# Fitting a Minibinder to the Toxin RelE

RelE is the toxin of a bacterial toxin–antitoxin pair, or addiction module. The site studied here combines an exposed strand with neighbouring helices, and the binder is a 65-residue miniprotein. All structures and binding effects described are computed, not measured.

Target sequence: MFVRHFVGGVLRVEILDACLKELRSFPKEVLRDFLDATAKLETGLILSMPLSRSLPSLGAGVHELRLKGKSGIFRVIYFMKKKEAFYMVHAFTKKSQKTPQKNIKLALKRIKRFK

Starting binder: RLRFQFNEYDDDDEDGYDTVRLTWVEGESTPEEELETFERAIEIAIVRSARRRRRRAARRKKKKQ

A model of the two together, with the target as the first chain:
């Protein structure tokens, strides 16, 4: 049994309510992987490929979690605000090789509020 | 063990977002228990968001009158 010790808030992990609604539709195995990733972020670990990818074309500090389940491919766009917090802003299923522009626009709209 | 806190934006801030903060605190829990806690947080957040949206709509209606 792994017991998680108190780490003392290196960085906050926050999820927008709109993103929580999107996460509701994810399969349980994907949600478990999402939680594992956010726990690592909360402890201050830097996530890298294949789990996390930087998206510099969307702006500094923008990243995506790359999650997979039996039913498909899932993405969660998040924004790292230096020395403050990680904000999970948009979760979606990837139905094709190309990410639809509407997901990019929505993520950017949500990120704008956290600069 | 996983805990969550709701952060609600000011009702007057029409551009704000409610968030849920996740915190792992001292204590034993299984991955399954953590998932259950997270699923509960999602359902609560959805109910809270709907209530806030209704209050904001009602306030706009009163201002028009």
């Amino acid at each position: 049994m792994f017991v998680r010790h108190f780490v003392g808030g290196v960085l906050r992990v926050e999820i927008l309510d709109a993103c929580l609604k999107e996460l509701r539709s994810f399969p349980k195995e994907v949600l478990r992987d999402f939680l594992d990733a956010t726990a690592k972020l909360e402890t201050g670990l830097i996530l890298s490929m294949p789990l996390s990818r930087s998206l510099p074309s969307l702006g500094a500090g923008v990243h995506e979690l790359r999650l997979k389940g039996k039913s498909g491919i899932f993405r969660v766009i998040y924004f790292m605000k230096k020395k403050e917090a990680f904000y999970m802003v948009h979760a979606f299923t990837k139905k094709s090789q190309k990410t639809p522009q509407k997901n990019i626009k929505l993520a950017l709209k949500r990120i704008k509020r956290f600069k | 063990r996983l805990r969550f806190q709701f952060n609600e934006y000011d009702d007057d801030d029409e551009d704000g977002y409610d968030t849920v903060r996740l915190t792992w605190v001292e204590g034993e829990s299984t991955p399954e228990e953590e998932l259950e806690t997270f699923e509960r947080a999602i359902e609560i957040a959805i109910v809270r968001s709907a209530r806030r949206r209704r209050r904001r709509a009602a306030r706009r209606k009163k201002k028009k009158q």

The binder's second strand pairs with target Val13 through Asp17, while its helix lies alongside target Leu20 through Leu35. Residues belong to the binder unless assigned to the target. Each variant is built on and compared with the current lead, initially the starting design.

## L22A/G27L/E32A

L22A/G27L/E32A is predicted to weaken binding greatly. In the lead, strand residue Leu22 rests against target Ile15, helical Glu32 pairs with target Arg32, and loop residue Gly27 makes no lasting contact. The variant has no reliable pose, so the damage cannot be traced.

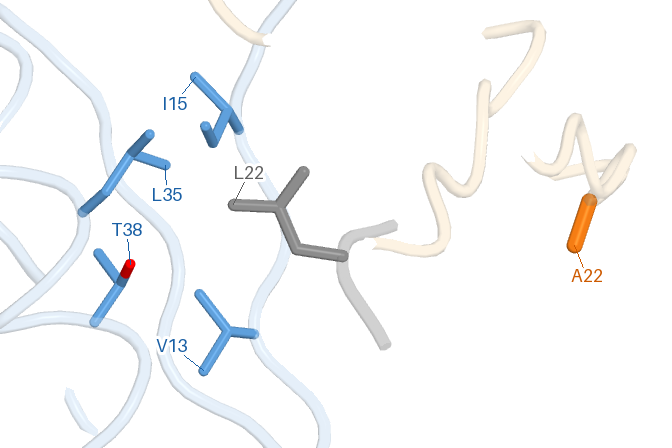
L22A, overlaid on the earlier design's pose, near target Val13, Ile15, Leu35 and Thr38, with the old side chain gray, the new orange and target residues blue. The close-ups each come from a single predicted structure, whose polar contacts are dashed; only those that persist from model to model count as bonds in the text.

## E28M/L35I/I42L

For E28M/L35I/I42L, the prediction is unfavorable. Loop residue Met28 newly reaches target Met1 and Val3. On the helix, Ile35 keeps its predecessor's partners, and Leu42 adds target Leu20 and Lys21. However, Leu22 and Phe38 both lose target Ile15, which may outweigh these gains.

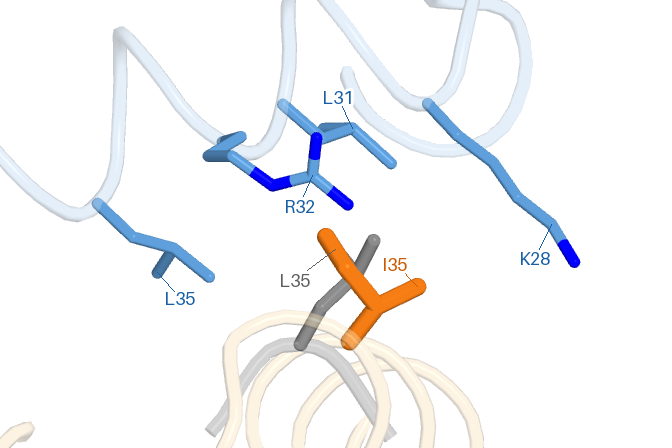
L35I beside target Lys28, Leu31, Arg32 and Leu35.

## T23E/W24F/E39Q

T23E/W24F/E39Q probably binds more tightly in the model and becomes the current lead. On the strand, Phe24 retains tryptophan's contacts with target Thr38, Ala39 and Glu42, adding target Leu35 and a backbone hydrogen bond to target Glu42. Position 23 remains peripheral, and Gln39 gives up a salt bridge to target Lys28. The smaller ring may seat better, though its effect is not isolated.

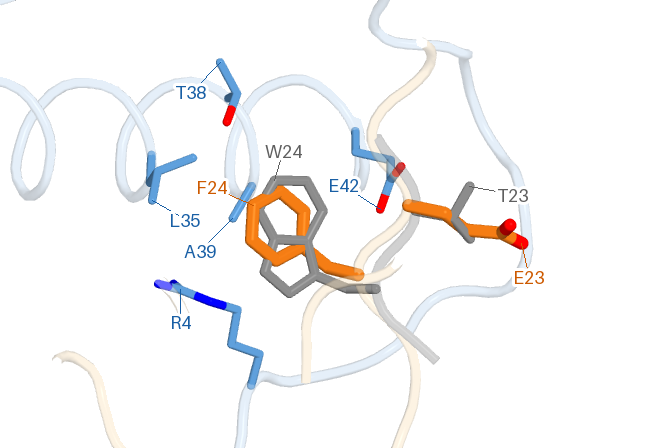
W24F and T23E with target Arg4, Leu35, Thr38, Ala39 and Glu42.

## E34D/I42Y

With E34D/I42Y, the binder may well be less avid, according to the prediction. Both edits are helical, and position 34 only grazes the target either way. Tyr42 adds target Lys21 to isoleucine's partners, but Glu43 loses its salt bridge to target Arg24, perhaps because the ring crowds it.

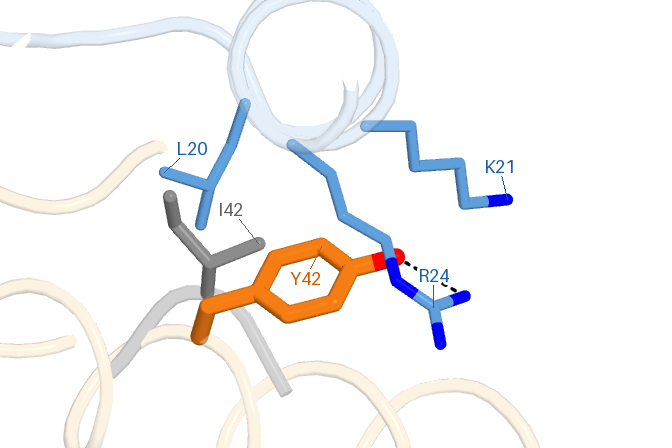
I42Y against target Leu20, Lys21 and Arg24.

## L2F/V20A

L2F/V20A is modelled as a much worse binder. Phe2, on the first strand, gains packing against target Leu35. Ala20 preserves the backbone pairing but no longer reaches target Leu20, while Leu22 and Phe38 lose target Ile15. Shortening this side chain plausibly loosens the whole hydrophobic cluster.

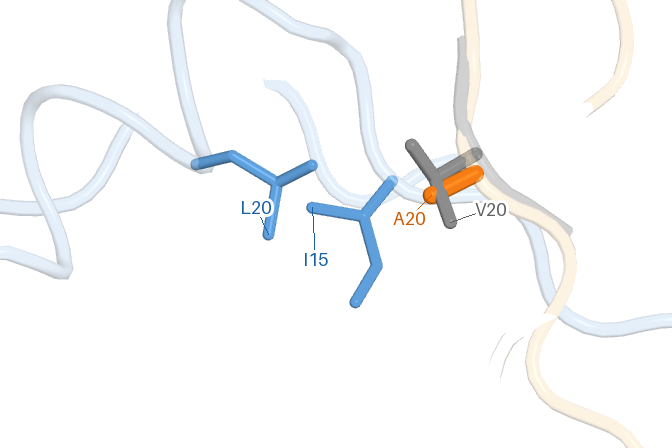
V20A near target Ile15 and Leu20.

## F38A/I46W

Computationally, F38A/I46W looks like a large downgrade. Phe38 extends from the helix to target Ile15, Leu20, Phe34 and Leu35, whereas alanine touches only target Leu31. Trp46 keeps isoleucine's partners, target Lys21 and Arg24. A cavity left by the missing ring is the likelier cause.

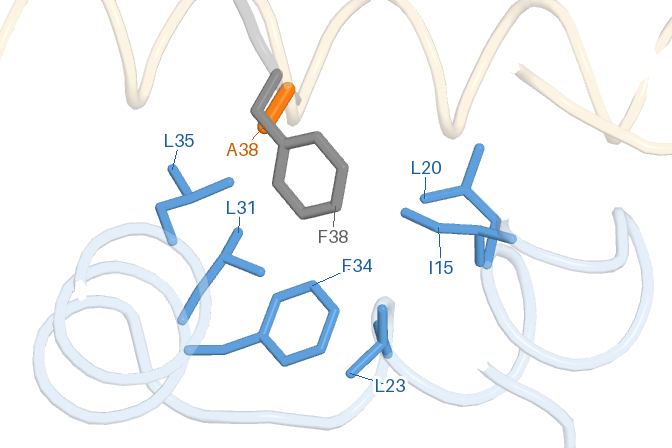
F38A among target Ile15, Leu20, Leu23, Leu31, Phe34 and Leu35.

## R21M/L22F/E34R

R21M/L22F/E34R is expected to weaken binding. Met21 removes a like-charge pairing with target Arg12 while keeping its packing, and Arg34 remains marginal. Phe22 holds target Ile15 but trades target Thr38 for target Leu20, suggesting that a ring fits this strand position differently from leucine.

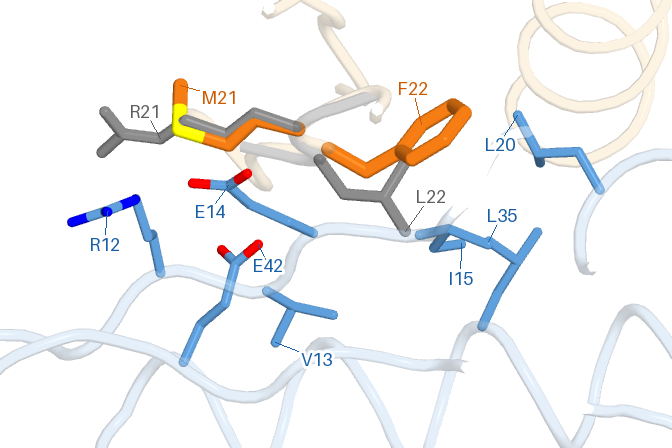
L22F and R21M with target Arg12, Val13, Glu14, Ile15, Leu20, Leu35 and Glu42.

## D12E/V20L

The computed effect of D12E/V20L is favorable, and it becomes the current lead. Loop position 12 has no persistent contact before or after. Leu20, like valine, pairs its backbone with target Ile15 and touches target Leu20, but its extra carbon may fill the space better. Elsewhere, Arg52 gains a salt bridge to target Asp17.

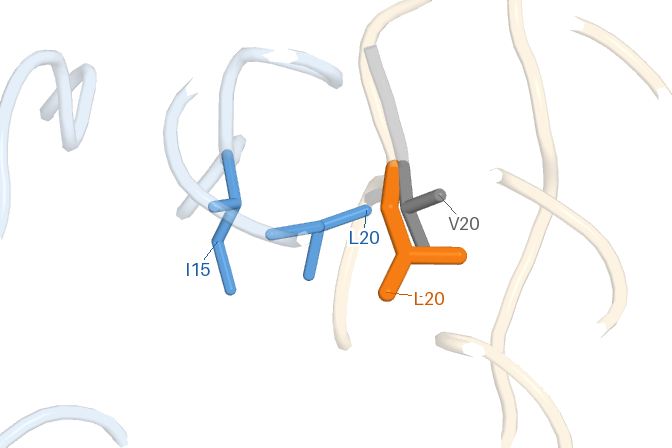
V20L beside target Ile15 and Leu20.

## Y17F/I46V

In the model, Y17F/I46V is probably indistinguishable from the current lead, which stands. On the strand, Phe17 covers target Leu16, Arg113 and Phe114 as tyrosine does. On the helix, Val46 still meets target Arg24. Neither the lost hydroxyl nor the lost methyl appears important.

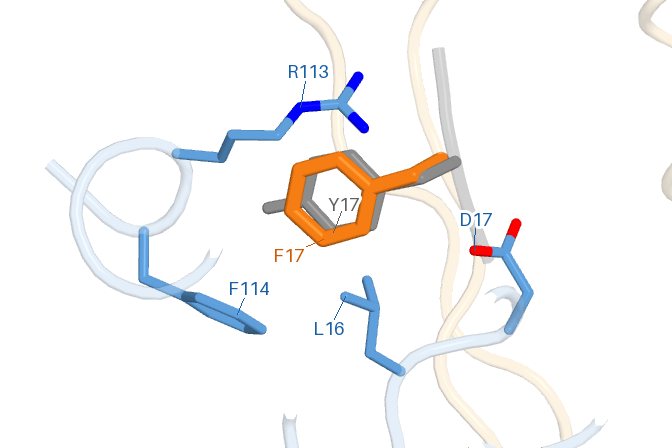
Y17F with target Leu16, Asp17, Arg113 and Phe114.

## D15S/L20Y/A45Y

With D15S/L20Y/A45Y, predicted avidity may well fall sharply. Loop residue Ser15 loses aspartate's backbone hydrogen bond to target Arg113, and Tyr45 only brushes target Leu20, as alanine does. Tyr20 extends to target Asp17, while Asp18 loses a hydrogen bond to that residue. Tyrosine may be too bulky or polar for position 20.

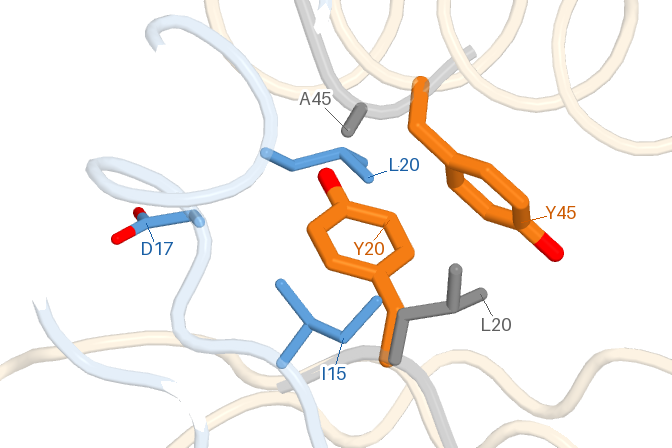
L20Y and A45Y near target Ile15, Asp17 and Leu20.

## E23R/F24A/E26A

E23R/F24A/E26A is probably a far worse binder, as modelled. Ala24 keeps the backbone hydrogen bond but forfeits all the ring's packing, including target Leu35, Thr38 and Ala39. Loop residue Ala26 loses target Phe6, and position 23 stays peripheral. The missing ring is the most plausible cause.

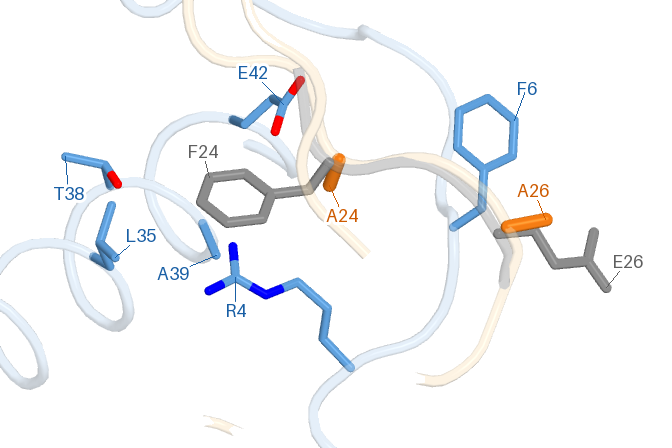
F24A and E26A with target Arg4, Phe6, Leu35, Thr38, Ala39 and Glu42.

## F24R/L35W/S49W

Evaluated by computation, F24R/L35W/S49W looks like a downgrade. Arg24 hydrogen-bonds to target Leu35 and Thr38 and forms a salt bridge with target Glu42, but packs less widely than phenylalanine. On the helix, Trp35 loses target Leu31, and Trp49 replaces a hydrogen bond to target Lys21 with packing. The new polar bonds apparently fail to cover these losses.

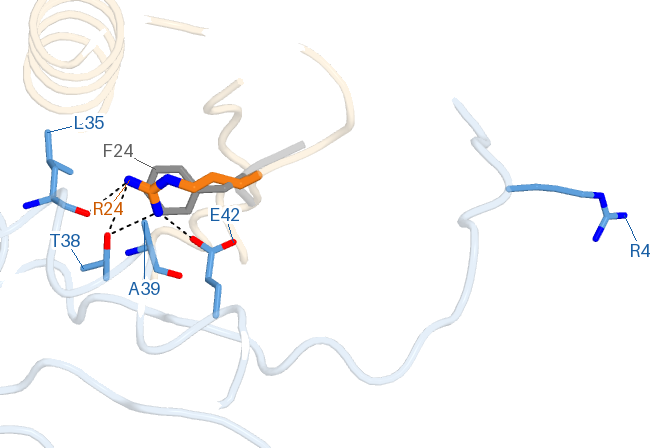
F24R facing target Arg4, Leu35, Thr38, Ala39 and Glu42.

## Y17F/D18A

Y17F/D18A leaves predicted binding essentially unchanged and is not retained. Phe17 again matches tyrosine's contacts. Ala18 sheds both packing and charge repulsion with target Asp17 while preserving the backbone hydrogen bonds, so this strand position seems to work mainly through its backbone.

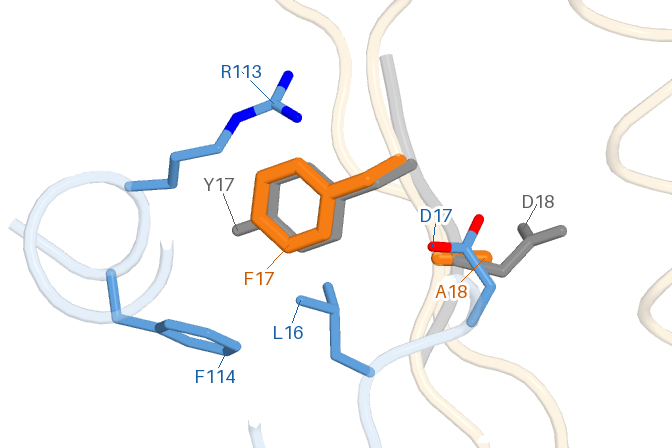
Y17F and D18A beside target Leu16, Asp17, Arg113 and Phe114.

## F24I/E26R/E32L

The forecast for F24I/E26R/E32L is unfavorable. Of the ring's packing partners, Ile24 keeps only target Ala39. Arg26 loses target Phe6, and Leu32 loses a faint contact with target Arg32. Nearby, Glu28 and Ser29 release the target's N-terminus. Hydrophobicity alone may be insufficient at position 24.

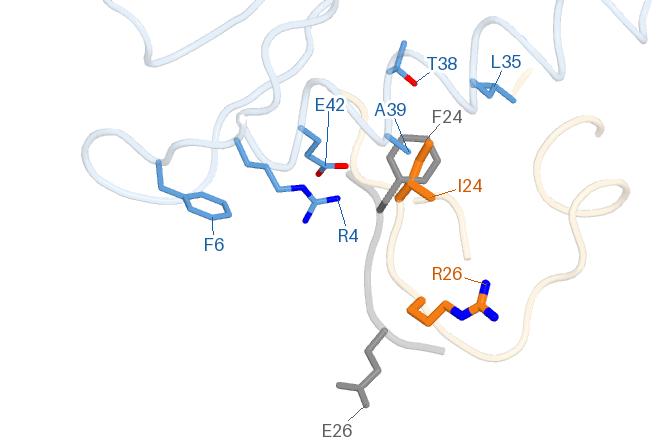
F24I and E26R with target Arg4, Phe6, Leu35, Thr38, Ala39 and Glu42.

## Y17F/V47A

Predicted binding for Y17F/V47A is probably level with the current lead, which remains in place. Phe17 preserves the packing against target Leu16, Arg113 and Phe114, and helix position 47 has no stable contact as either valine or alanine.

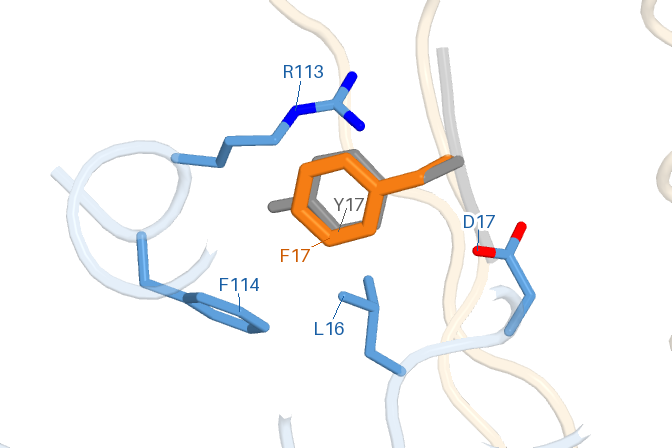
Y17F near target Leu16, Asp17, Arg113 and Phe114.

## E14G/I46V

With E14G/I46V, the modelled binder may well bind just as before, and the lead stays. Gly14 gives up a salt bridge to target Arg113, and Asp15 loses its hydrogen bond there, while Val46 still touches target Arg24. These loop contacts may contribute little, as is common where water competes for charges.

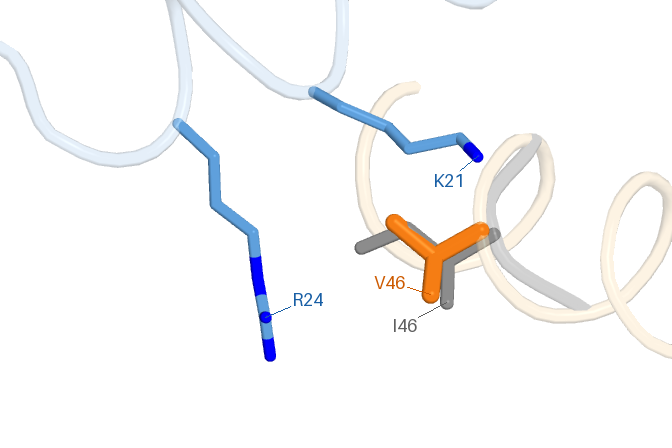
I46V beside target Lys21 and Arg24.

## The resulting design

The best design carries D12E/V20L/T23E/W24F/E39Q. It has a confidently modelled interface and is predicted to bind far better than the starting binder.

Final binder: RLRFQFNEYDDEDEDGYDTLRLEFVEGESTPEEELETFQRAIEIAIVRSARRRRRRAARRKKKKQ

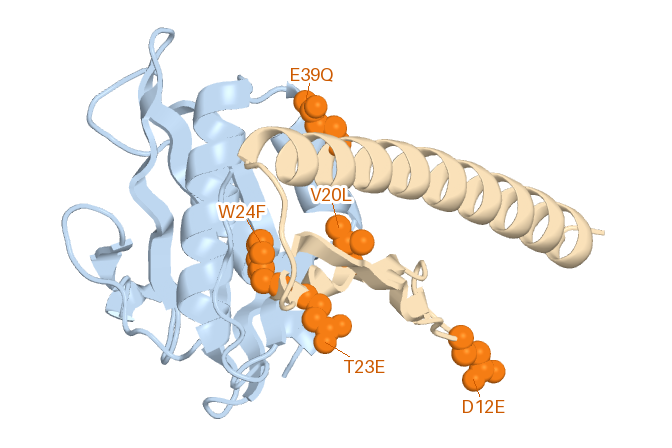
The whole final complex, with the target pale blue, the binder pale orange and side chains that differ from the start shown as orange spheres.

## What RelE wants from a binder

Because edits come in groups, individual preferences remain inferences. The predictions favor a strand paired with the target through the backbones of positions 18, 20 and 22, backed by a hydrophobic cluster around target Ile15, Leu20 and Leu35. That cluster does best with leucine at 20 and 22 and phenylalanine at 38. Phenylalanine is also favored at 24, across target Leu35, Thr38 and Ala39.

The margins appear more tolerant. Position 17 accepts tyrosine or phenylalanine, 46 accepts isoleucine or valine, and the charges at 14 and 18 seem dispensable.

The predictions argue against alanine at 20, 22, 24 or 38, against tyrosine at 20 or phenylalanine at 22, and against arginine or isoleucine at 24. They also favor keeping isoleucine at 42, where variants with leucine or tyrosine touch more target residues yet fare worse.